The target is metalloproteinase inhibitor 2 from Austrofundulus limnaeus.

Target sequence: MTRVMMSSCFITLAILFVWRVQEVAEACTCSSPPDPHQALCRSDVVIRAKVTERLEVDHGASKDVKYNIIVIKKFKGPSRDIDAIYTPLFSSLCGVTLITGEQYLIAGWLKPDGTVNVITCNLVQPWEDLSAKLLKMVEDYKHYCS

Starting minibinder sequence: NFYYLNLSESMKDLAEAIIKYLKRKLKGKSEEEIVKKAVEKFKENGYNKEQIKYFLEKYGLDKKYIDKFLQ

Backbone model:
């Protein structure tokens, strides 16, 4: 009787724990695929940048990647120089993987601390893969977003 | 062998990204050119020789060219 009661309680708790672990293990999802027009117009920062260095930044309870960059062109963003962008370290947290030495279109947001941040749901893609249509939208974004 | 390479999960994700990007970018090029560019890109992204050899072999690139460009 005591063993059966404890086994039933542990089985119930184990089932709930497995169910929660499965929910937590679900991958990052975006509410919708990015519409390039909305992505460009809603972002705080839109740049063409070369990634020069990848650094992991450990905040104890959370981990980010800092990508040092050289901005080739700033289409939208603050007047100050931008020398880095940030993203979560893990892809399960929507972290973006960028390759050092490559150039990207990056449309991201400004956190209150002044850092530029991106996740996989943002418009981020290799510059050399931009379609002619997207390139025109980026270069003329002021007319598209006005 | 994985432990000898000192590889994190993020380094594995980056390696996969590099390989996929280069295979797309260099589609139709010789395997020798693909391996040469892959070795260069991996070095640029902070991988050591043992790590580069591991990933390039894992993704099925020709060991002859890997050894040639890692010398």
């Amino acid at each position: 009787m005591t063993r059966v009661m404890m086994s039933s309680c542990f089985i119930t708790l184990a089932i709930l724990f497995v169910w929660r672990v499965q929910e937590v293990a679900e991958a990052c999802t975006c509410s919708s695929p990015p519409d390039p027009h909305q992505a460009l117009c809603r972002s705080d920062v839109v740049i063409r940048a070369k990634v020069t260095e990848r650094l992991e930044v450990d905040h104890g309870a959370s981990k980010d990647v800092k990508y040092n960059i050289i901005v080739i062109k700033k289409f939208k963003g603050p007047s100050r120089d931008i020398d880095a962008i940030y993203t979560p370290l893990f892809s399960s947290l929507c972290g973006v993987t960028l390759i050092t030495g490559e150039q990207y279109l990056i449309a991201g947001w400004l956190k209150p601390d002044g850092t530029v941040n991106v996740i996989t749901c943002n418009l981020v893609q290799p510059w050399e893969d931009l379609s002619a249509k997207l390139l025109k939208m980026v270069e003329d974004y002021k007319h598209y977003c006005s | 062998n994985f432990y000898y390479l000192n590889l994190s999960e993020s380094m594995k994700d980056l390696a996969e990204a590099i390989i996929k990007y280069l295979k797309r970018k260099l589609k139709g090029k010789s395997e020798e050119e693909i391996v040469k560019k892959a070795v260069e890109k991996f070095k640029e992204n902070g991988y050591n020789k043992e790590q580069i050899k591991y990933f390039l072999e894992k993704y099925g690139l020709d060991k002859k060219y890997i050894d040639k460009f890692l010398q």

Every structure and binding outcome here is a computed prediction, not a measurement.

Would a binder carrying Lys41Arg + Asn45Gln be expected to bind less well than the starting design, our initial baseline?

Result: Yes, far weaker binding is predicted. In the binder's second helix, Lys41 rests against target Ile99 and forms a salt bridge with target Glu102, while Asn45 hydrogen bonds to target Thr100, including its backbone. The variant cannot be placed reliably on the target. Both substitutions keep the chemistry but lengthen the side chain, so exact reach may matter at either position.

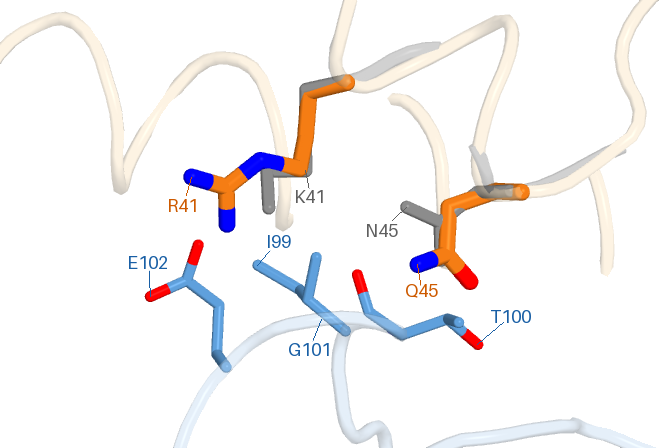
Lys41Arg + Asn45Gln laid onto the baseline pose, with old side chains in gray, new ones in orange, and target Ile99, Thr100 and Glu102 in blue. In every panel, a dashed line is a polar contact in that particular model; only those that persist from model to model count as bonds in the text.

Is Asp13Lys + Arg24Lys predicted to improve binding, or is it a liability?

Result: It improves predicted binding, and this design becomes the baseline. In the binder's first helix, Asp13 only grazes target Ser91 and Thr97, whereas Lys13 settles against Ser91. Binder Lys24 keeps the salt bridge that arginine makes with target Asp129. Removing a negative charge may suit this rather acidic site, though neither substitution can be credited alone.

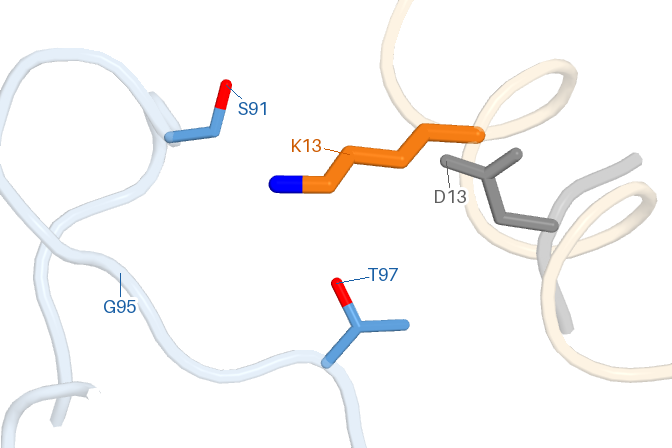
Asp13Lys beside target Ser91, Gly95 and Thr97.

What would you expect Lys23Gln + Glu44Leu to do to the strength of binding, if anything?

Result: It is expected to weaken it. Binder position 23, in the first helix, has no lasting contact with the target as either residue. In the second helix, Leu44 lies against target Thr100 just as Glu44 does. The contacts do not explain the loss.

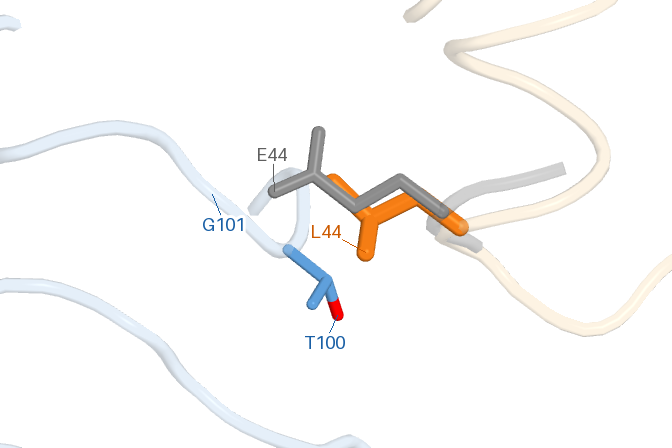
Glu44Leu beside target Thr100 and Gly101.

So if we introduce Ser10His + Glu44Thr, does predicted binding go down?

Result: Yes, predicted binding drops. Binder Ser10, in the first helix, hydrogen bonds to target Glu56; the larger histidine instead leans on target Arg54 and hydrogen bonds there. Binder Thr44 scarcely reaches target Thr100, and binder Lys13 loses its contact with target Ser91. The new interaction apparently fails to repay what is given up.

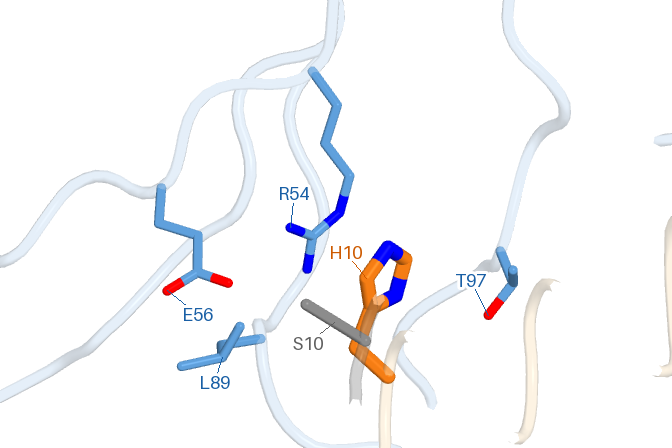
Ser10His among target Arg54, Glu56, Leu89 and Thr97.

Is modelled binding to the target lower or higher after Tyr21Arg?

Result: Higher in the model, and Arg21 joins the baseline. In the binder's first helix, Tyr21 lies against target Ile99 and Glu102 and hydrogen bonds to Glu102 and Glu128. Arginine keeps the Ile99 contact, reaches target Pro126 and forms a salt bridge with target Asp129, while binder Lys25 gains a bridge to Glu102. Arginine probably suits this spot because its stem can cover nonpolar surface while its charged tip meets the acidic patch.

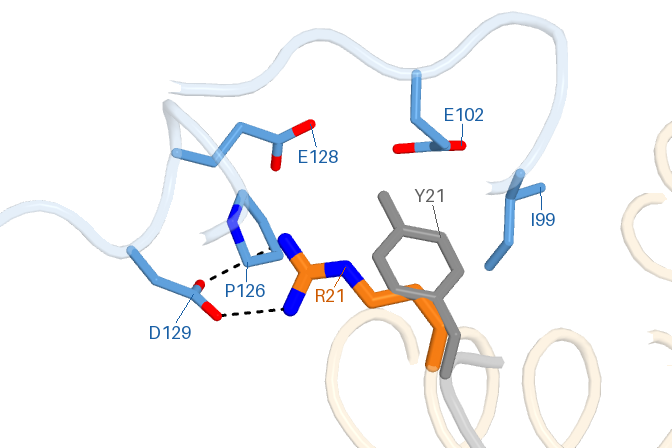
Tyr21Arg with target Ile99, Glu102, Pro126, Glu128 and Asp129.

Does Leu14Lys + Lys41Arg damage predicted binding to the target?

Result: It does; predicted binding suffers badly, and no dependable pose emerges. In the baseline, binder Leu14, in the first helix, covers target Thr97 and Ile99, and binder Lys41 spans target Ile99 and Glu102. Placing a charge against isoleucine is plausibly costly, but Lys41Arg also appears in an earlier design that fares very poorly, so either could be responsible.

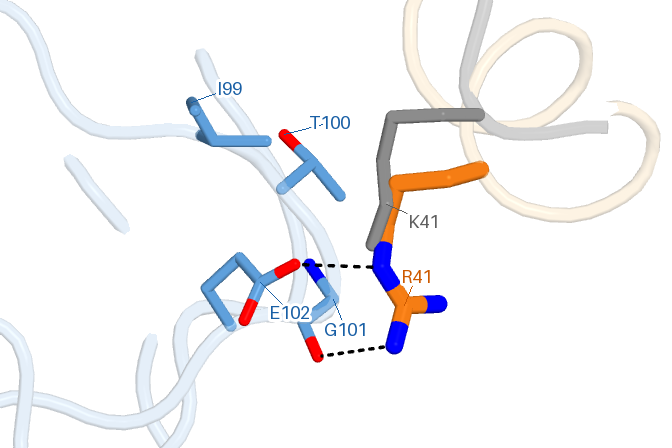
Lys41Arg near target Ile99, Thr100 and Glu102.

Would the Ser10Arg + Lys25Trp design be expected to bind less well than the baseline?

Result: Yes, much weaker binding is predicted. Binder Arg10 gives up serine's hydrogen bond to target Glu56 and presses against target Arg54, bringing positive charges together. Farther along the first helix, Trp25 touches target Glu102 and Glu128 and hydrogen bonds to the latter, but lysine's salt bridges to them are gone. Repulsion and lost charge pairing may both contribute, even though binder Arg21 picks up a bridge to Glu102.

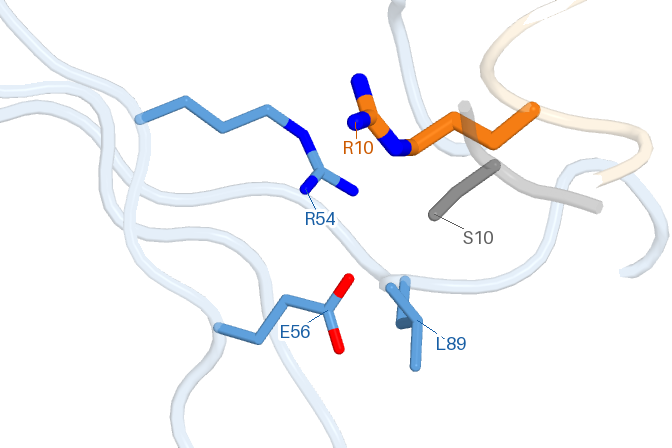
Ser10Arg beside target Arg54, Glu56 and Leu89.

Does Lys25Arg + Gly46Lys improve computed binding, or is it a liability?

Result: It improves computed binding, and both substitutions enter the baseline. Binder Arg25 pairs with target Glu102 and Glu128, as lysine does. Binder position 46 lies in a loop and makes no persistent target contact before or after. Arginine's broad charged group might fit between the glutamates better, but the contacts do not reveal the source of the gain.

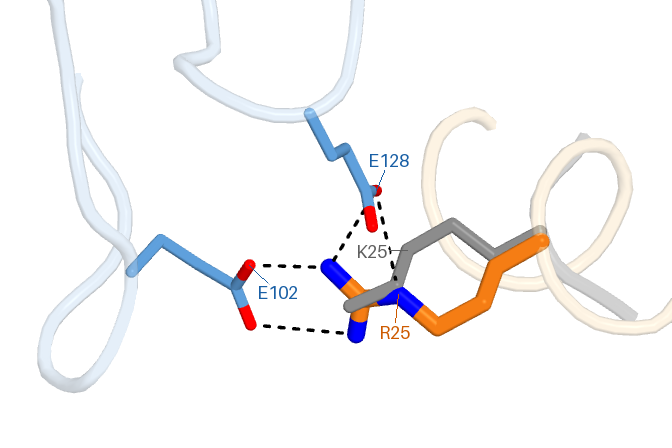
Lys25Arg with target Glu102 and Glu128.

What, if anything, would you expect Ala17Gln + Ile18Phe to do to binding?

Result: Weaken it greatly, according to the prediction. Ala17 and Ile18, in the binder's first helix, both sit against target Ile99, and with the larger pair there is no trustworthy bound arrangement. Crowding around Ile99 is a reasonable guess, although the design does not tell us which substitution matters more.

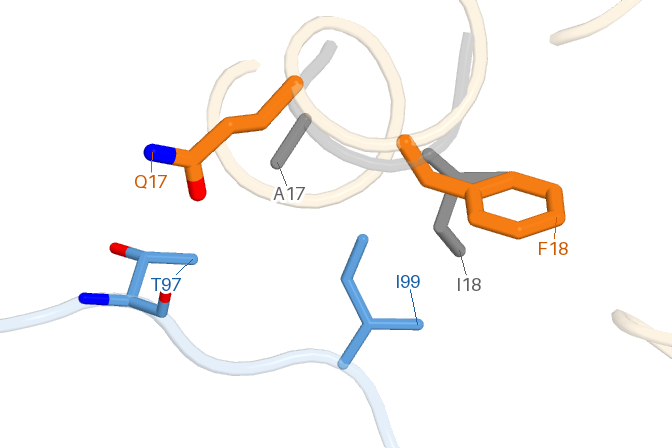
Ala17Gln + Ile18Phe laid onto the baseline pose beside target Thr97 and Ile99.

So if we make Lys13Leu + Ala17Val, does modelled binding go down?

Result: No, modelled binding holds about steady, and the baseline stays as it is. Binder Leu13 merely brushes target Ser91 and Thr97, where lysine rests on Ser91. Binder Val17 keeps alanine's contact with target Ile99 and adds Thr97. Both substitutions may be harmless, or a loss and a gain may cancel.

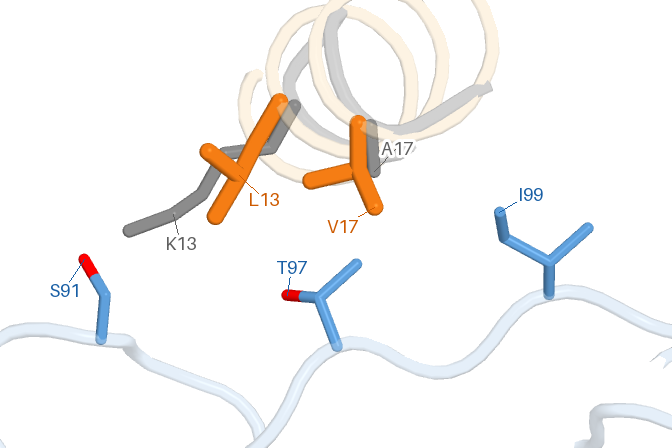
Lys13Leu + Ala17Val with target Ser91, Thr97 and Ile99.

Is predicted binding lower or higher after Lys24His + Arg25Tyr?

Result: It is predicted to be lower. Binder His24 hardly reaches target Asp129, lysine's salt bridge partner. Binder Tyr25 lies against target Glu128 but lacks arginine's ionic links to Glu102 and Glu128. Largely neutral rings seem a poor exchange for positive charges opposite this acidic patch.

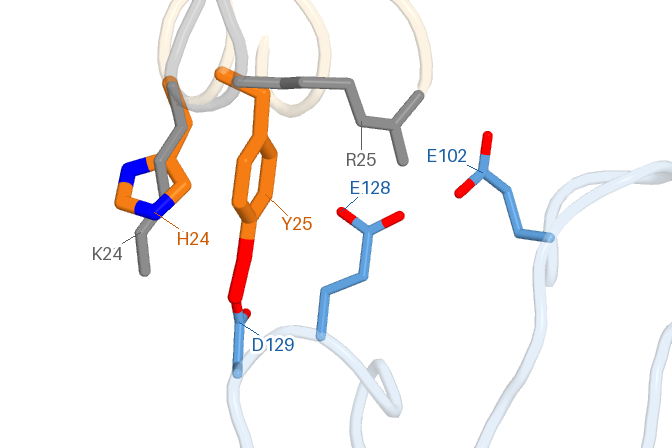
Lys24His + Arg25Tyr with target Glu102, Glu128 and Asp129.

How would you assess Ile18Met + Lys41Gln: does it damage computed binding?

Result: It does; computed binding suffers severely. Both new binder residues still touch target Ile99, but Gln41 offers target Glu102 a hydrogen bond in place of a salt bridge. Elsewhere, binder Ser10 loses its hydrogen bond to target Glu56, and binder Ala17 comes away from Ile99. Those losses suggest that the binder sits differently, beyond simply missing a charge.

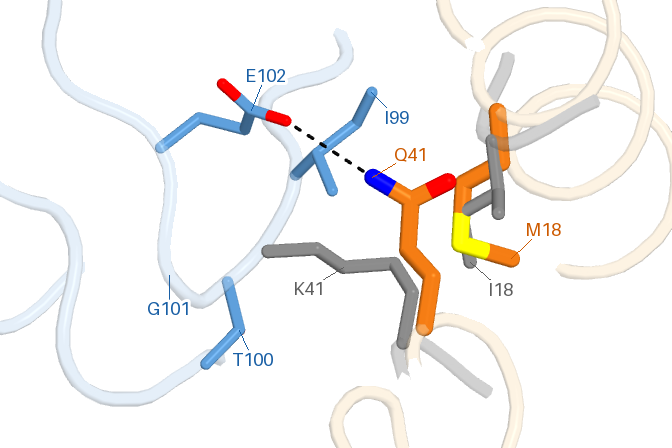
Ile18Met + Lys41Gln near target Ile99, Thr100 and Glu102.

Would the Lys24Arg + Arg25Ala design be expected to bind less well than the baseline?

Result: Yes, weaker binding is predicted. Binder Arg24 preserves the salt bridge with target Asp129, but Ala25 makes no sustained contact, giving up the pairing with target Glu102 and Glu128. Binder Arg21 gains a bridge to Glu102, apparently without making up the difference. Position 25 is the likelier cause, though it is not changed alone.

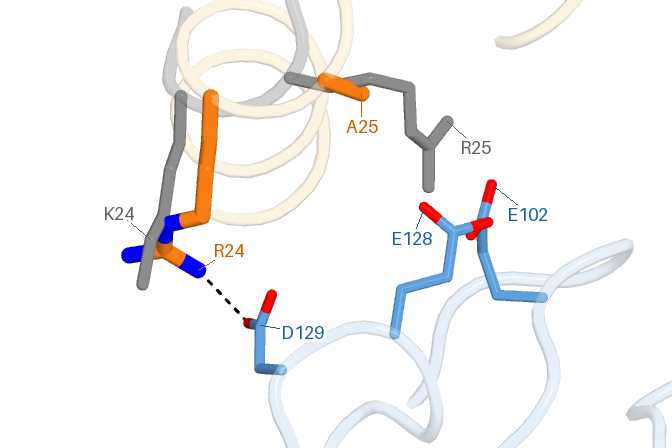
Lys24Arg + Arg25Ala with target Glu102, Glu128 and Asp129.

Is Lys13His expected to improve binding, or is it a liability?

Result: Neither; it is predicted to be about neutral, and the baseline keeps Lys13. Histidine only skims target Ser91 and Thr97, much as leucine does. Since lysine's closer contact with Ser91 can go at little cost, that contact probably contributes little.

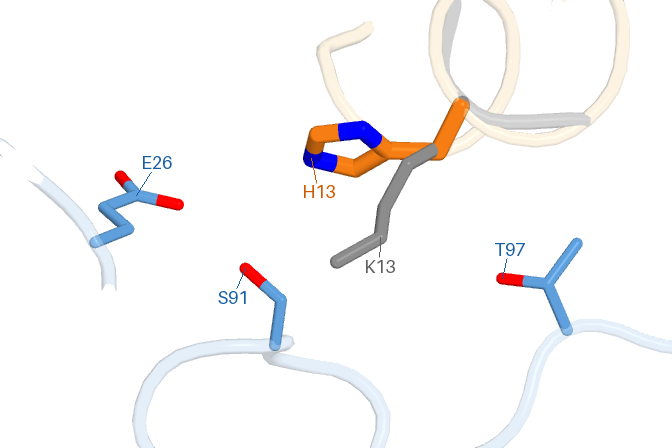
Lys13His, with the old binder laid onto the new pose, near target Glu26, Ser91 and Thr97.

What would you expect Ile18Ser to do to the strength of binding?

Result: It is expected to weaken it sharply. Binder Ile18 meets target Ile99, one hydrocarbon side chain against another, and with serine the model finds no convincing placement for the binder. This substitution stands alone, so position 18 clearly matters, presumably because a small polar group cannot replace that hydrophobic contact.

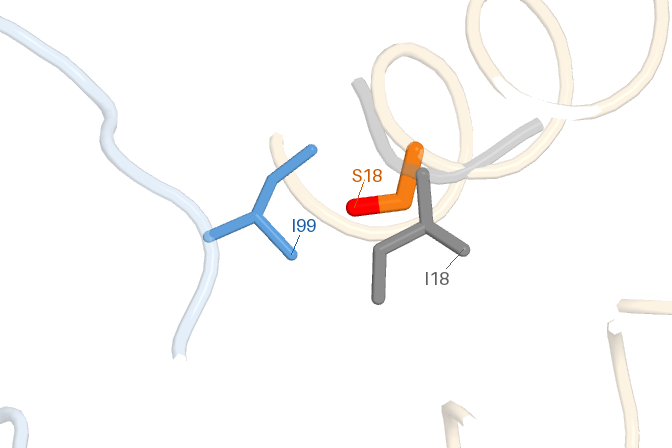
Ile18Ser laid onto the baseline pose beside target Ile99.

So if we introduce Ile18Leu, does predicted binding go down?

Result: Yes, predicted binding drops, though less than with serine. Binder Leu18 still touches target Ile99, but binder Lys41 now rests against target Glu102 instead of Ile99. Leucine matches isoleucine in size and nonpolar character while branching at a different carbon, so shape appears to count as well.

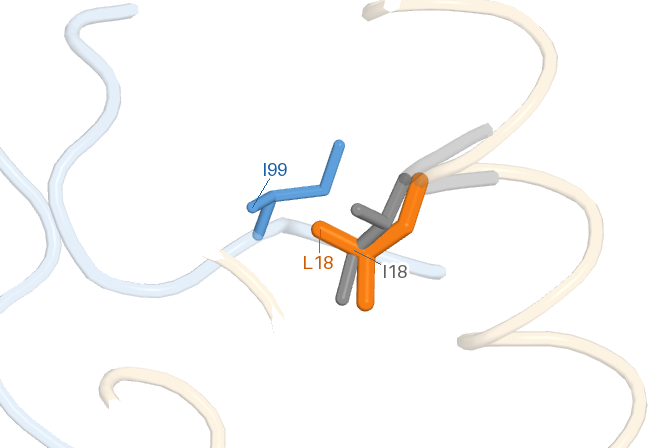
Ile18Leu beside target Ile99.

Is computed binding lower or higher after Arg21Gly + Arg25Gln?

Result: Computed binding is far lower, and the binder's position becomes uncertain. In the baseline, binder Arg21 lies across target Ile99 and Pro126 and by now pairs with Glu128 as well as Asp129, while binder Arg25 pairs with target Glu102 and Glu128. Removing these charges probably undoes much of the attraction to the acidic patch, and glycine may also loosen the helix.

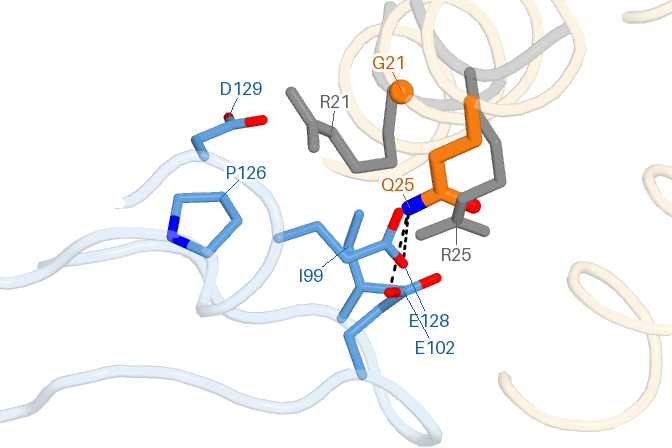
Arg21Gly + Arg25Gln with target Ile99, Glu102, Pro126, Glu128 and Asp129.

Does Arg21Tyr + Glu44Val damage modelled binding to the target?

Result: It does; modelled binding suffers greatly. Binder Tyr21 again touches target Ile99 and Glu102 and hydrogen bonds to Glu102 and Glu128, but arginine's salt bridges and its contact with target Pro126 disappear. Binder Val44 still meets target Thr100, while binder Ala17 loses Ile99. Reversing the earlier gain at position 21 likely explains part of the decline; valine's share is unknown.

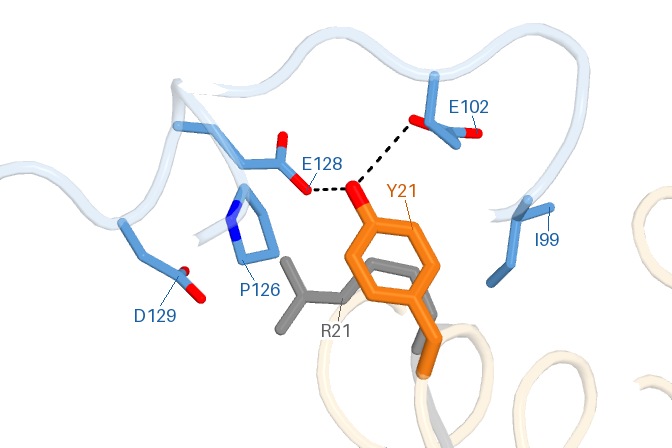
Arg21Tyr with target Ile99, Glu102, Pro126, Glu128 and Asp129.

Would the Lys24Arg + Arg25Leu design be expected to bind less well than the baseline?

Result: Yes, weaker binding is predicted. Binder Arg24 maintains the salt bridge with target Asp129, while Leu25 makes only glancing contact with target Glu102 and Glu128, and binder Arg21 again picks up Glu102. The resemblance to the alanine design suggests that nonpolar bulk cannot stand in for a positive charge at position 25.

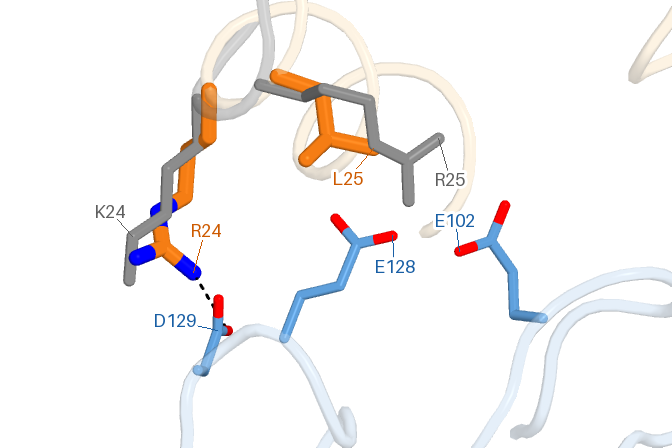
Lys24Arg + Arg25Leu with target Glu102, Glu128 and Asp129.

The best design overall carries Asp13Lys + Tyr21Arg + Arg24Lys + Lys25Arg + Gly46Lys and is predicted to bind far better than the starting design.

Its sequence: NFYYLNLSESMKKLAEAIIKRLKKRLKGKSEEEIVKKAVEKFKENKYNKEQIKYFLEKYGLDKKYIDKFLQ

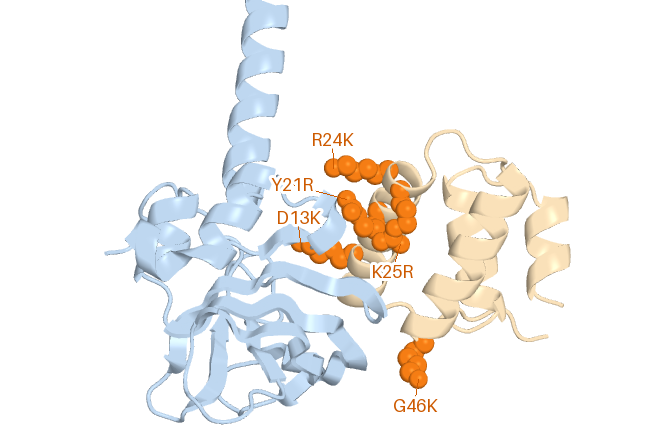
The whole final complex, with the target in pale blue, the binder in pale orange, and side chains that differ from the start as orange spheres.

What, then, does this target want from a binder? The predictions favor a snug nonpolar fit around target Ile99, supplied by binder Leu14, Ala17 and Ile18 and the stems of Arg21 and Lys41. Isoleucine is preferred at position 18, where even leucine falls short. Next to that cluster, they favor long, positively charged side chains facing target Glu102, Glu128 and Asp129: binder Arg21, whose benefit is seen on its own, along with Lys24, Arg25 and Lys41. At the edges, they favor keeping binder Ser10 opposite target Glu56, and binder Glu44 and Asn45 against target Thr100, although that evidence comes from paired substitutions. Binder position 13 appears more forgiving.

The predictions argue against a small polar residue at binder position 18. With less certainty about individual causes, they also argue against large side chains at 17 and 18, a charge at 14, neutral residues at 25, replacing Lys41, and bringing a positive charge close to target Arg54.